# Nanobody replacements against a glyoxalase

Target, a glyoxalase from Pseudomonadota: MFSHIALGSNDLARTKIFYDAIMAVQGAEVMDTSKKPDRLMYIHNGQRIILITPINGQPATCANGETLGLAMTSPEQVDAWHKAGTEHGGVTAEDPPGVRHSPMGDMYLAYLRDPDGNKLCAFYKMP

Starting nanobody, numbered sequentially along its chain: EVQLLESGGGLVQPGGSLRLSCAASGFTFSKSLSSWVRQAPGKGPEWVSGIDGDSGRTYYADSVKGRFTISRDNSKNTLYLQMNSLRAEDTAVYYCAKYVLTSSGRYEYYRGQGTLVTVSS

Modelled complex:
């Protein structure tokens, strides 16, 4: 569905510490952006996430109500994602990692905010 | 079996120095980031420093810049943290953390058991 998602960063070195951690757990490849120093880029299954300083020169902000959902393959991967993130500059958002019940079935979820406030969700659909 | 074993912690007076080591086994330090993370009593984890596997570029939290130096020795498969000008606020359990590429082609996150650093007069 997506070719890429771009999220704003106010400090790419700080952003790299966080995203290298959680994207390694995702199984994403770090792309070489040495020729474009305004961004970081990760690729997983042909889809990219880009962390970028805003092109208009203003501080990056995050939209209230936005959440980027990342598909995981197990509850253990969700737990590892959350642990890596909180140990590398992210903060827990919402409830801790765990099962969420819904009319559409059970899910295992975790939420983080990145260092600039962008909200992420690691999502595993339980069988 | 992947293991990370921290050592070098202890009791030190403010202004003192310690050097922490993290011996790795079951893998080699590779292209991914290697980190030191600390957790003070009653507080959440705090990232301290990292070294990029490819470039060797080092990164530091603002709270430790100019006082701590991360390094590694690939021949000994060991990560180091040189801590100078220690303060009471540096009192914590220090962990090394690493993303290790498994046989399935996926990175997994590992953290050691930690080594206690106490900075007190």
């Amino acid at each position: 569905m997506f070719s890429h998602i771009a999220l704003g960063s106010n400090d790419l070195a700080r952003t790299k510490i966080f995203y290298d951690a959680i994207m390694a757990v995702q199984g994403a490849e770090v792309m070489d952006t040495s020729k474009k120093p305004d961004r970081l880029m990760y690729i997983h299954n042909g889809q990219r996430i880009i962390l970028i300083t805003p092109i208009n020169g203003q501080p990056a902000t995050c939209a209230n109500g936005e959440t980027l959902g990342l598909a995981m393959t197990s509850p253990e991967q969700v737990d590892a994602w959350h642990k890596a993130g909180t140990e590398h500059g992210g903060v827990t958002a919402e409830d801790p990692p765990g099962v969420r019940h819904s009319p559409m079935g059970d899910m295992y979820l975790a939420y983080l905010r990145d260092p600039d406030g962008n909200k992420l969700c690691a999502f595993y659909k339980m069988p | 079996e992947v293991q990370l074993l921290e050592s070098g912690g202890g009791l030190v007076q403010p202004g003192g120095s310690l050097r922490l080591s993290c011996a790795a086994s079951g893998f080699t330090f590779s292209k991914s980031l290697s980190s030191w993370v600390r957790q003070a009593p009653g507080k959440g984890p705090e990232w301290v420093s990292g070294i990029d596997g490819d470039s060797g570029r080092t990164y530091y939290a603002d709270s430790v810049k100019g006082r701590f130096t991360i390094s590694r020795d690939n021949s000994k498969n060991t990560l180091y943290l040189q801590m100078n000008s220690l303060r009471a606020e540096d009192t914590a359990v220090y962990y090394c953390a690493k993303y290790v590429l498994t046989s399935s082609g996926r990175y997994e996150y590992y953290r050691g058991q930690g080594t206690l650093v106490t900075v007190s007069s």

The structures and outcomes described here are predictions from a structural model, plausible but not verified by measurement.

## Candidate 1

How would S35→F and Y109→W change the binder's engagement with the target?

Prediction: They greatly weaken engagement, so the starting design remains the current lead. Binder S35, in CDR1, hydrogen-bonds to target H88. Binder Y109, in CDR3, lies against target K83, A84, E87 and H88 and hydrogen-bonds to E87. Both replacements remove a hydroxyl and add bulk, which may crowd this patch, but the candidate has no reliable pose from which to read new contacts.

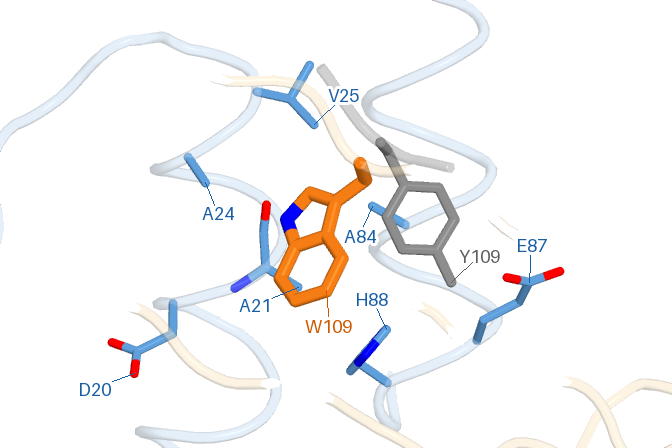
Y109→W overlaid on the lead's pose near target A84, E87 and H88, with the old side chain gray, the new one orange and target residues blue. The close-ups each come from a single predicted structure, whose polar contacts are dashed; a bond that most other predictions lack is treated as absent in the text.

## Candidate 2

After L33→E and Y107→V, does the binder bind more or less avidly?

Prediction: Much less avidly, it seems. In the current lead, L33 of CDR1 rests on target I17, and Y107 of CDR3 on target A24. The candidate cannot be placed with confidence. A charged glutamate probably suits the nonpolar I17 poorly, though the valine's effect cannot be separated out.

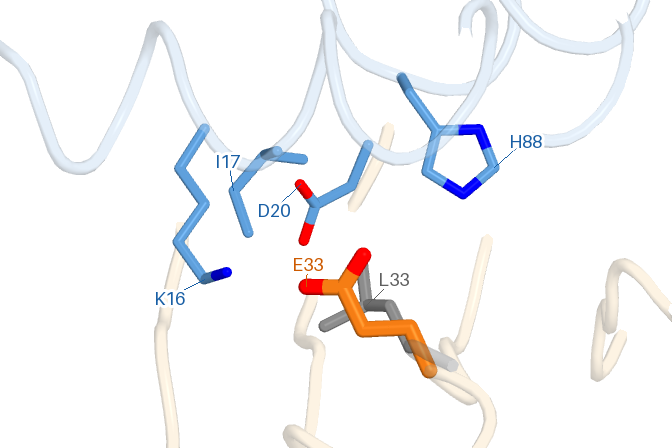
L33→E overlaid on the lead's pose near target I17 and D20.

## Candidate 3

What is the expected binding outcome of L33→I and D52→K?

Prediction: Probably diminished binding. Isoleucine keeps binder position 33 nonpolar but changes its shape. In CDR2, binder D52 forms a salt bridge with target K16, which a lysine could repel instead. The new pose is uncertain, and either replacement may contribute.

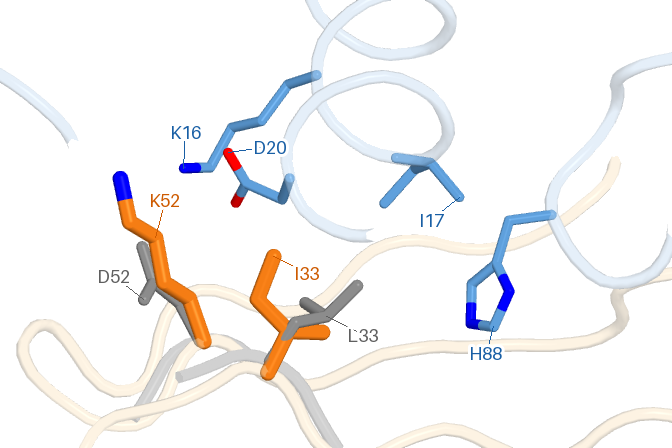
L33→I and D52→K overlaid on the lead's pose near target K16 and I17.

## Candidate 4

Do D52→S and S55→D make the binder–target association less stable?

Prediction: Yes, far less stable. The pair removes the acid that meets target K16 and adds one at binder position 55, which has no lasting target contact. No dependable pose emerges. In this setting, the relocated charge apparently fails to make up for the salt bridge.

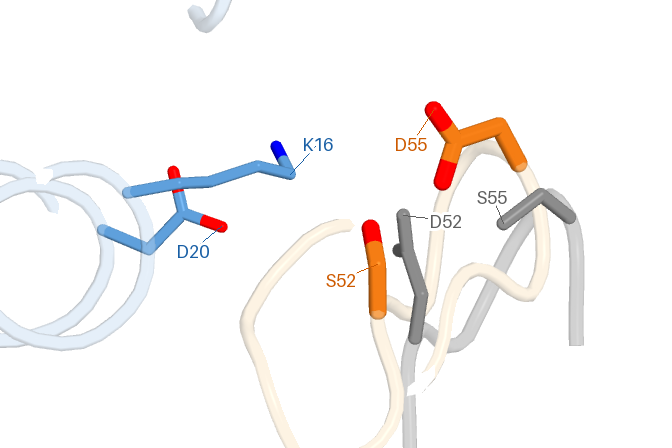
D52→S and S55→D with target K16 and D20.

## Candidate 5

How would S35→Y and Y59→D change engagement with the target?

Prediction: They weaken it sharply. Binder Y59, in CDR2, covers target A13, K16 and I17, a surface that a short, charged aspartate is unlikely to span. Tyrosine may also be too large for the serine's place beside target H88. Both ideas are inferences, since the new contacts are unresolved.

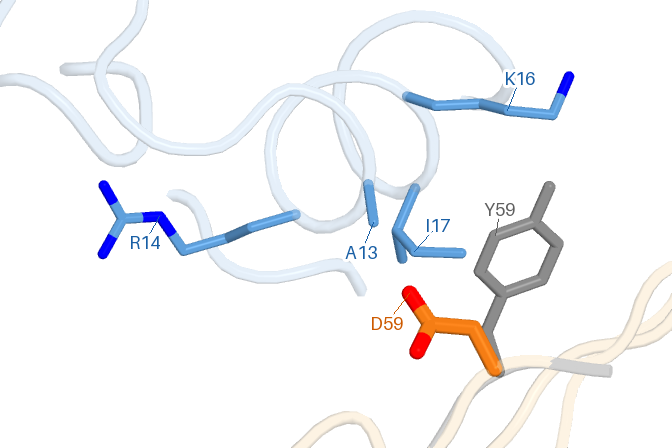
Y59→D overlaid on the lead's pose near target A13, K16 and I17.

## Candidate 6

After Y107→R and Y109→F, is the target bound more or less avidly?

Prediction: Far less avidly, it seems. Phenylalanine keeps the ring of binder Y109 but lacks the hydroxyl that likely bonds to target E87. Arginine brings a charge to the position facing nonpolar target A24. Either could explain why the model finds no convincing arrangement.

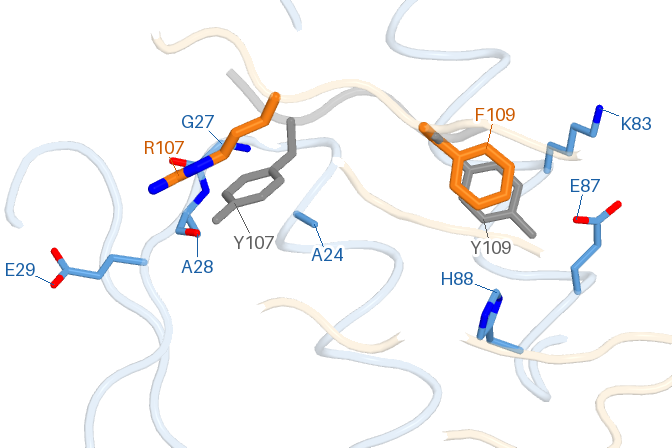
Y107→R and Y109→F overlaid on the lead's pose near target A24 and E87.

## Candidate 7

What binding outcome is expected from L33→N and R106→W?

Prediction: Probably much diminished binding. Binder R106, in CDR3, only grazes target T73, so it has little contact to lose, although tryptophan may be hard to accommodate. Polar asparagine is plausibly a poorer partner than leucine for target I17. The candidate's placement is unclear.

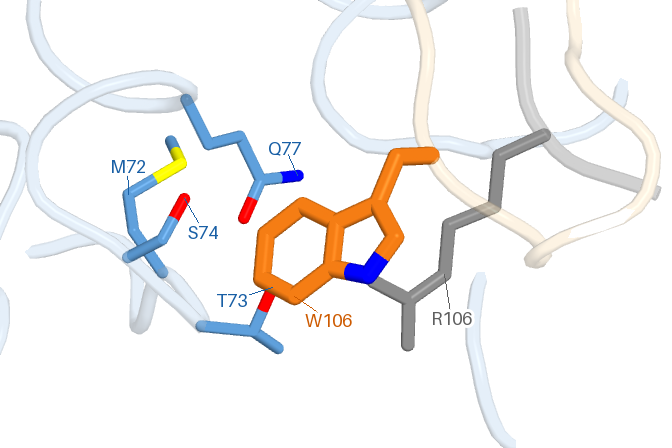
R106→W overlaid on the lead's pose near target T73 and S74.

## Candidate 8

Do L33→Y and Y99→A make the association less stable?

Prediction: Yes, much less stable. Binder Y99, in CDR3, sits against target A21 and A24 and hydrogen-bonds to H88. Alanine could leave a hollow there, while tyrosine at binder position 33 could overfill the space by target I17. There is no trustworthy pose to confirm either.

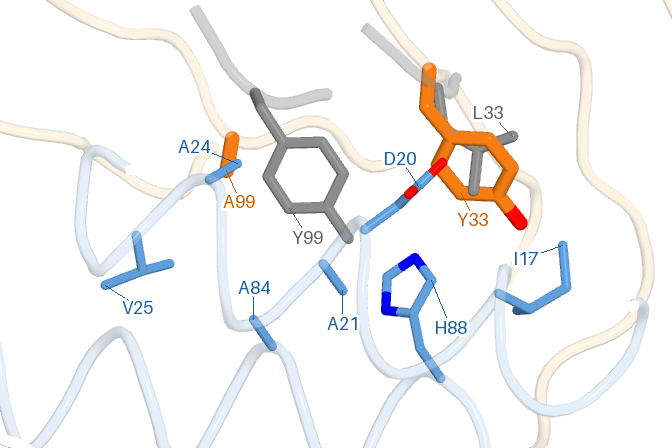
L33→Y and Y99→A overlaid on the lead's pose near target I17, A21, A24 and H88.

## Candidate 9

How would Y59→S and R106→E alter the binder's engagement?

Prediction: They weaken it severely. Serine gives up the ring that spans target A13, K16 and I17, and glutamate reverses a charge near target T73. The ring looks like the larger loss, but the replacements come together and yield no settled pose.

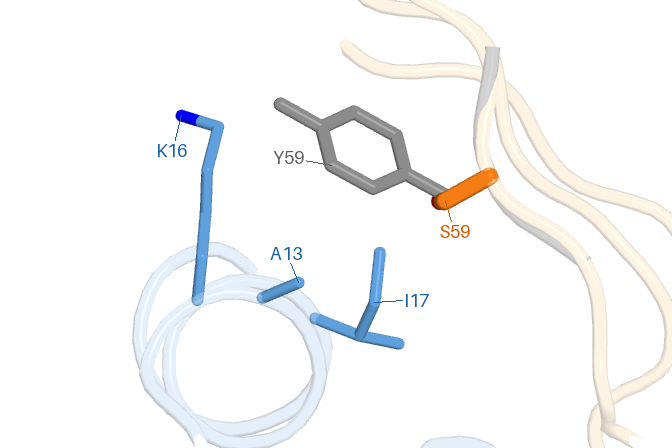
Y59→S overlaid on the lead's pose near target A13, K16 and I17.

## Candidate 10

After Y99→A and Y109→G, does the nanobody bind more or less avidly?

Prediction: Much less avidly, it seems. These binder tyrosines reach target A21 and A24 on one side and K83, A84, E87 and H88 on the other. The new geometry is uncertain, but alanine and glycine probably leave too little side chain to cover that surface.

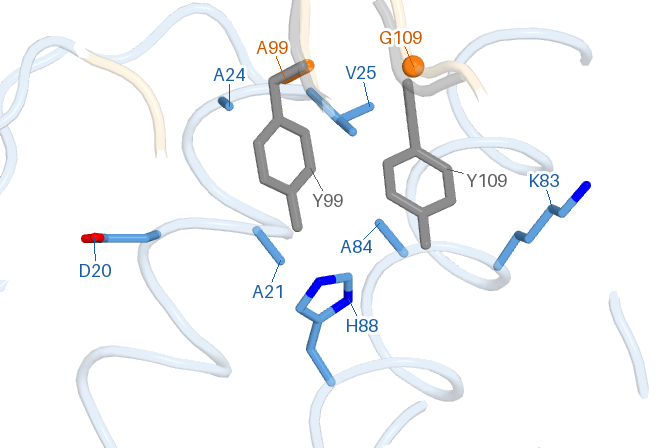
Y99→A and Y109→G overlaid on the lead's pose near target A21, A24, A84 and H88.

## Candidate 11

What is the expected outcome of Y107→I and Y109→N?

Prediction: Probably greatly diminished binding, leaving the starting design as the current lead. Isoleucine could still offer target A24 a nonpolar surface, whereas asparagine seems too short to reproduce the contacts of binder Y109 around target E87. Without a credible pose, this reading stays tentative.

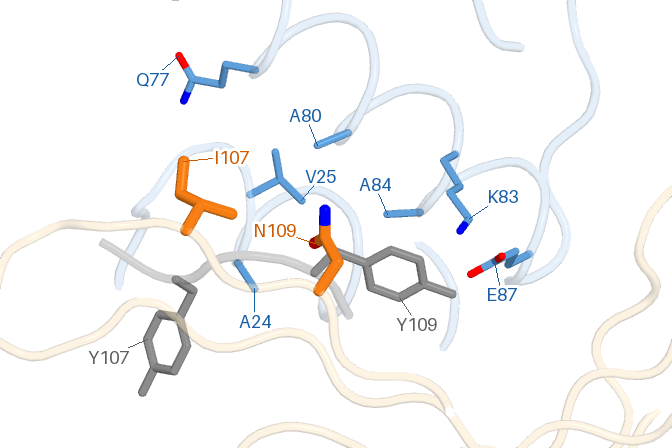
Y107→I and Y109→N with target A24, K83, A84 and E87.

## Candidate 12

Do Y99→L and Y107→T make the association less stable?

Prediction: No, it becomes more stable, and this candidate is now the current lead. Binder L99 still rests against target A21 and A24, though the hydrogen bond from this position to H88 is gone. Binder T107 keeps the contact with target A24. More compact side chains may fit these helical alanines better, but neither replacement can be credited alone.

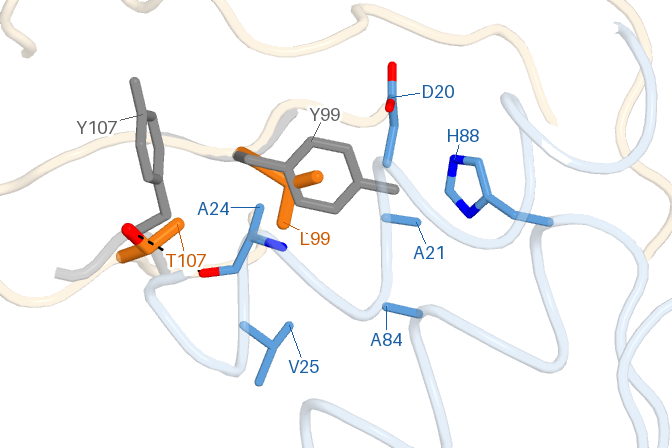
Y99→L and Y107→T with target A21, A24 and H88.

## Candidate 13

How would D52→S and S55→D change engagement when added to L99 and T107?

Prediction: They greatly strengthen it, and both are carried into the current lead. Beforehand, binder D52 only brushes target K16. Afterward, S52 lightly touches target K16 and D20, and D55 lightly touches K16. The unchanged binder D54 gains a salt bridge with K16, while also approaching the like-charged target D20.

The same pair fares very poorly in candidate 4, where D52 has a salt bridge to lose. Here that cost seems smaller, and the pairing through D54 may account for the gain.

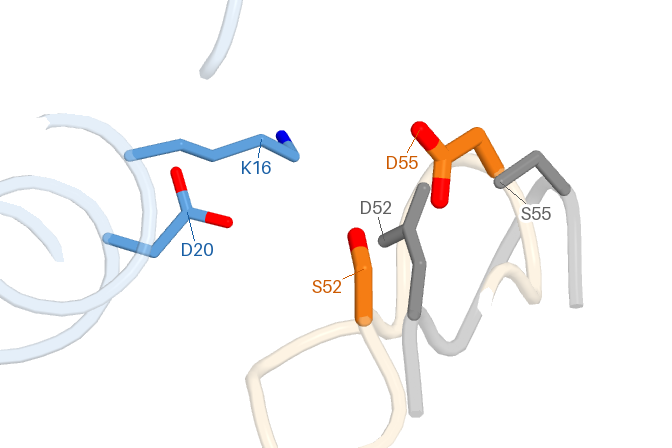
D52→S and S55→D with target K16 and D20.

## Candidate 14

After L33→D and Y109→D, is binding more or less avid?

Prediction: Far less avid, it seems. One aspartate replaces the leucine against nonpolar target I17, and the other replaces the tyrosine bonded to acidic target E87. Charge burial and repulsion are plausible costs, although the candidate has no well-defined pose.

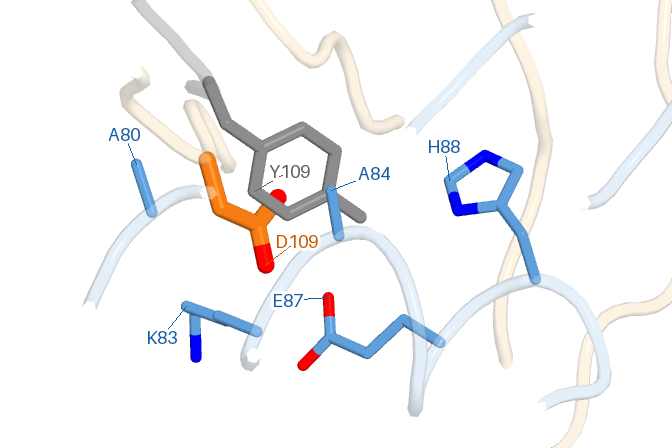
Y109→D overlaid on the lead's pose near target K83, E87 and H88.

## Candidate 15

What is the expected binding outcome of L33→Y and L99→I?

Prediction: Probably much diminished binding, so the current lead stands. The binder sits differently on the target. Its position 33 leaves target I17 for V25 and A84, while position 99 loses target A24 and only skims H88. The larger ring, the altered branching or both may be incompatible with the earlier fit.

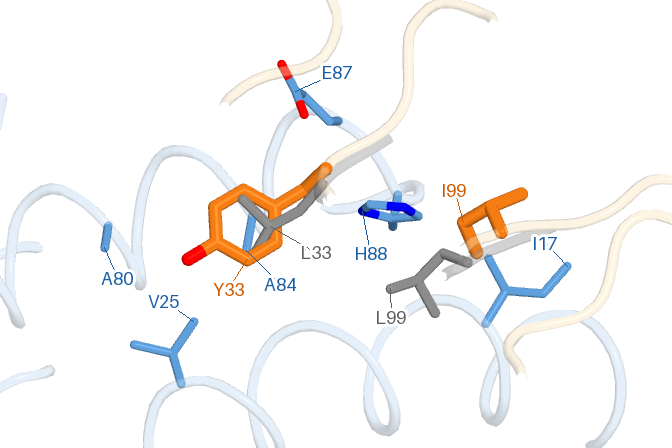
L33→Y and L99→I, with the old binder overlaid on the new pose, near target I17, V25, A84 and H88.

## What does this target want from a binder?

The best design overall is candidate 13, carrying D52→S, S55→D, Y99→L and Y107→T. It is predicted to bind far better than the start, with a confidently modelled interface.

Final sequence: EVQLLESGGGLVQPGGSLRLSCAASGFTFSKSLSSWVRQAPGKGPEWVSGISGDDGRTYYADSVKGRFTISRDNSKNTLYLQMNSLRAEDTAVYYCAKLVLTSSGRTEYYRGQGTLVTVSS

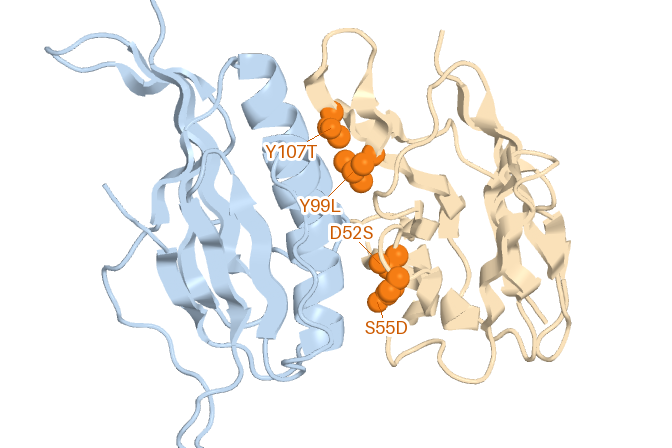
The whole final complex, with the target pale blue, the binder pale orange and side chains that differ from the start as orange spheres.

The predictions favor nonpolar cover for target I17, supplied by binder L33, Y59 and framework W47. Around target E87 and H88, they favor a small hydrogen-bonding serine at binder position 35 and a tyrosine at 109. Binder framework residues V37 and P45 also contact E87, and R111 forms a salt bridge with it, though no candidate tests the framework.

At target A24, moderate size is favored: binder L99 and T107 both lie against it, and in the final model T107 hydrogen-bonds to its backbone. Target K16 appears to want an acidic partner in CDR2, here D54 alongside S52 and D55, with the preferred arrangement depending on the CDR3 residues present.

The predictions argue against polar or bulky residues at binder position 33, aromatics at 35, lysine at 52, loss of the ring at 59, alanine at 99 and replacing Y109. Every replacement is tried as part of a pair, so these cautions are inferred from combinations.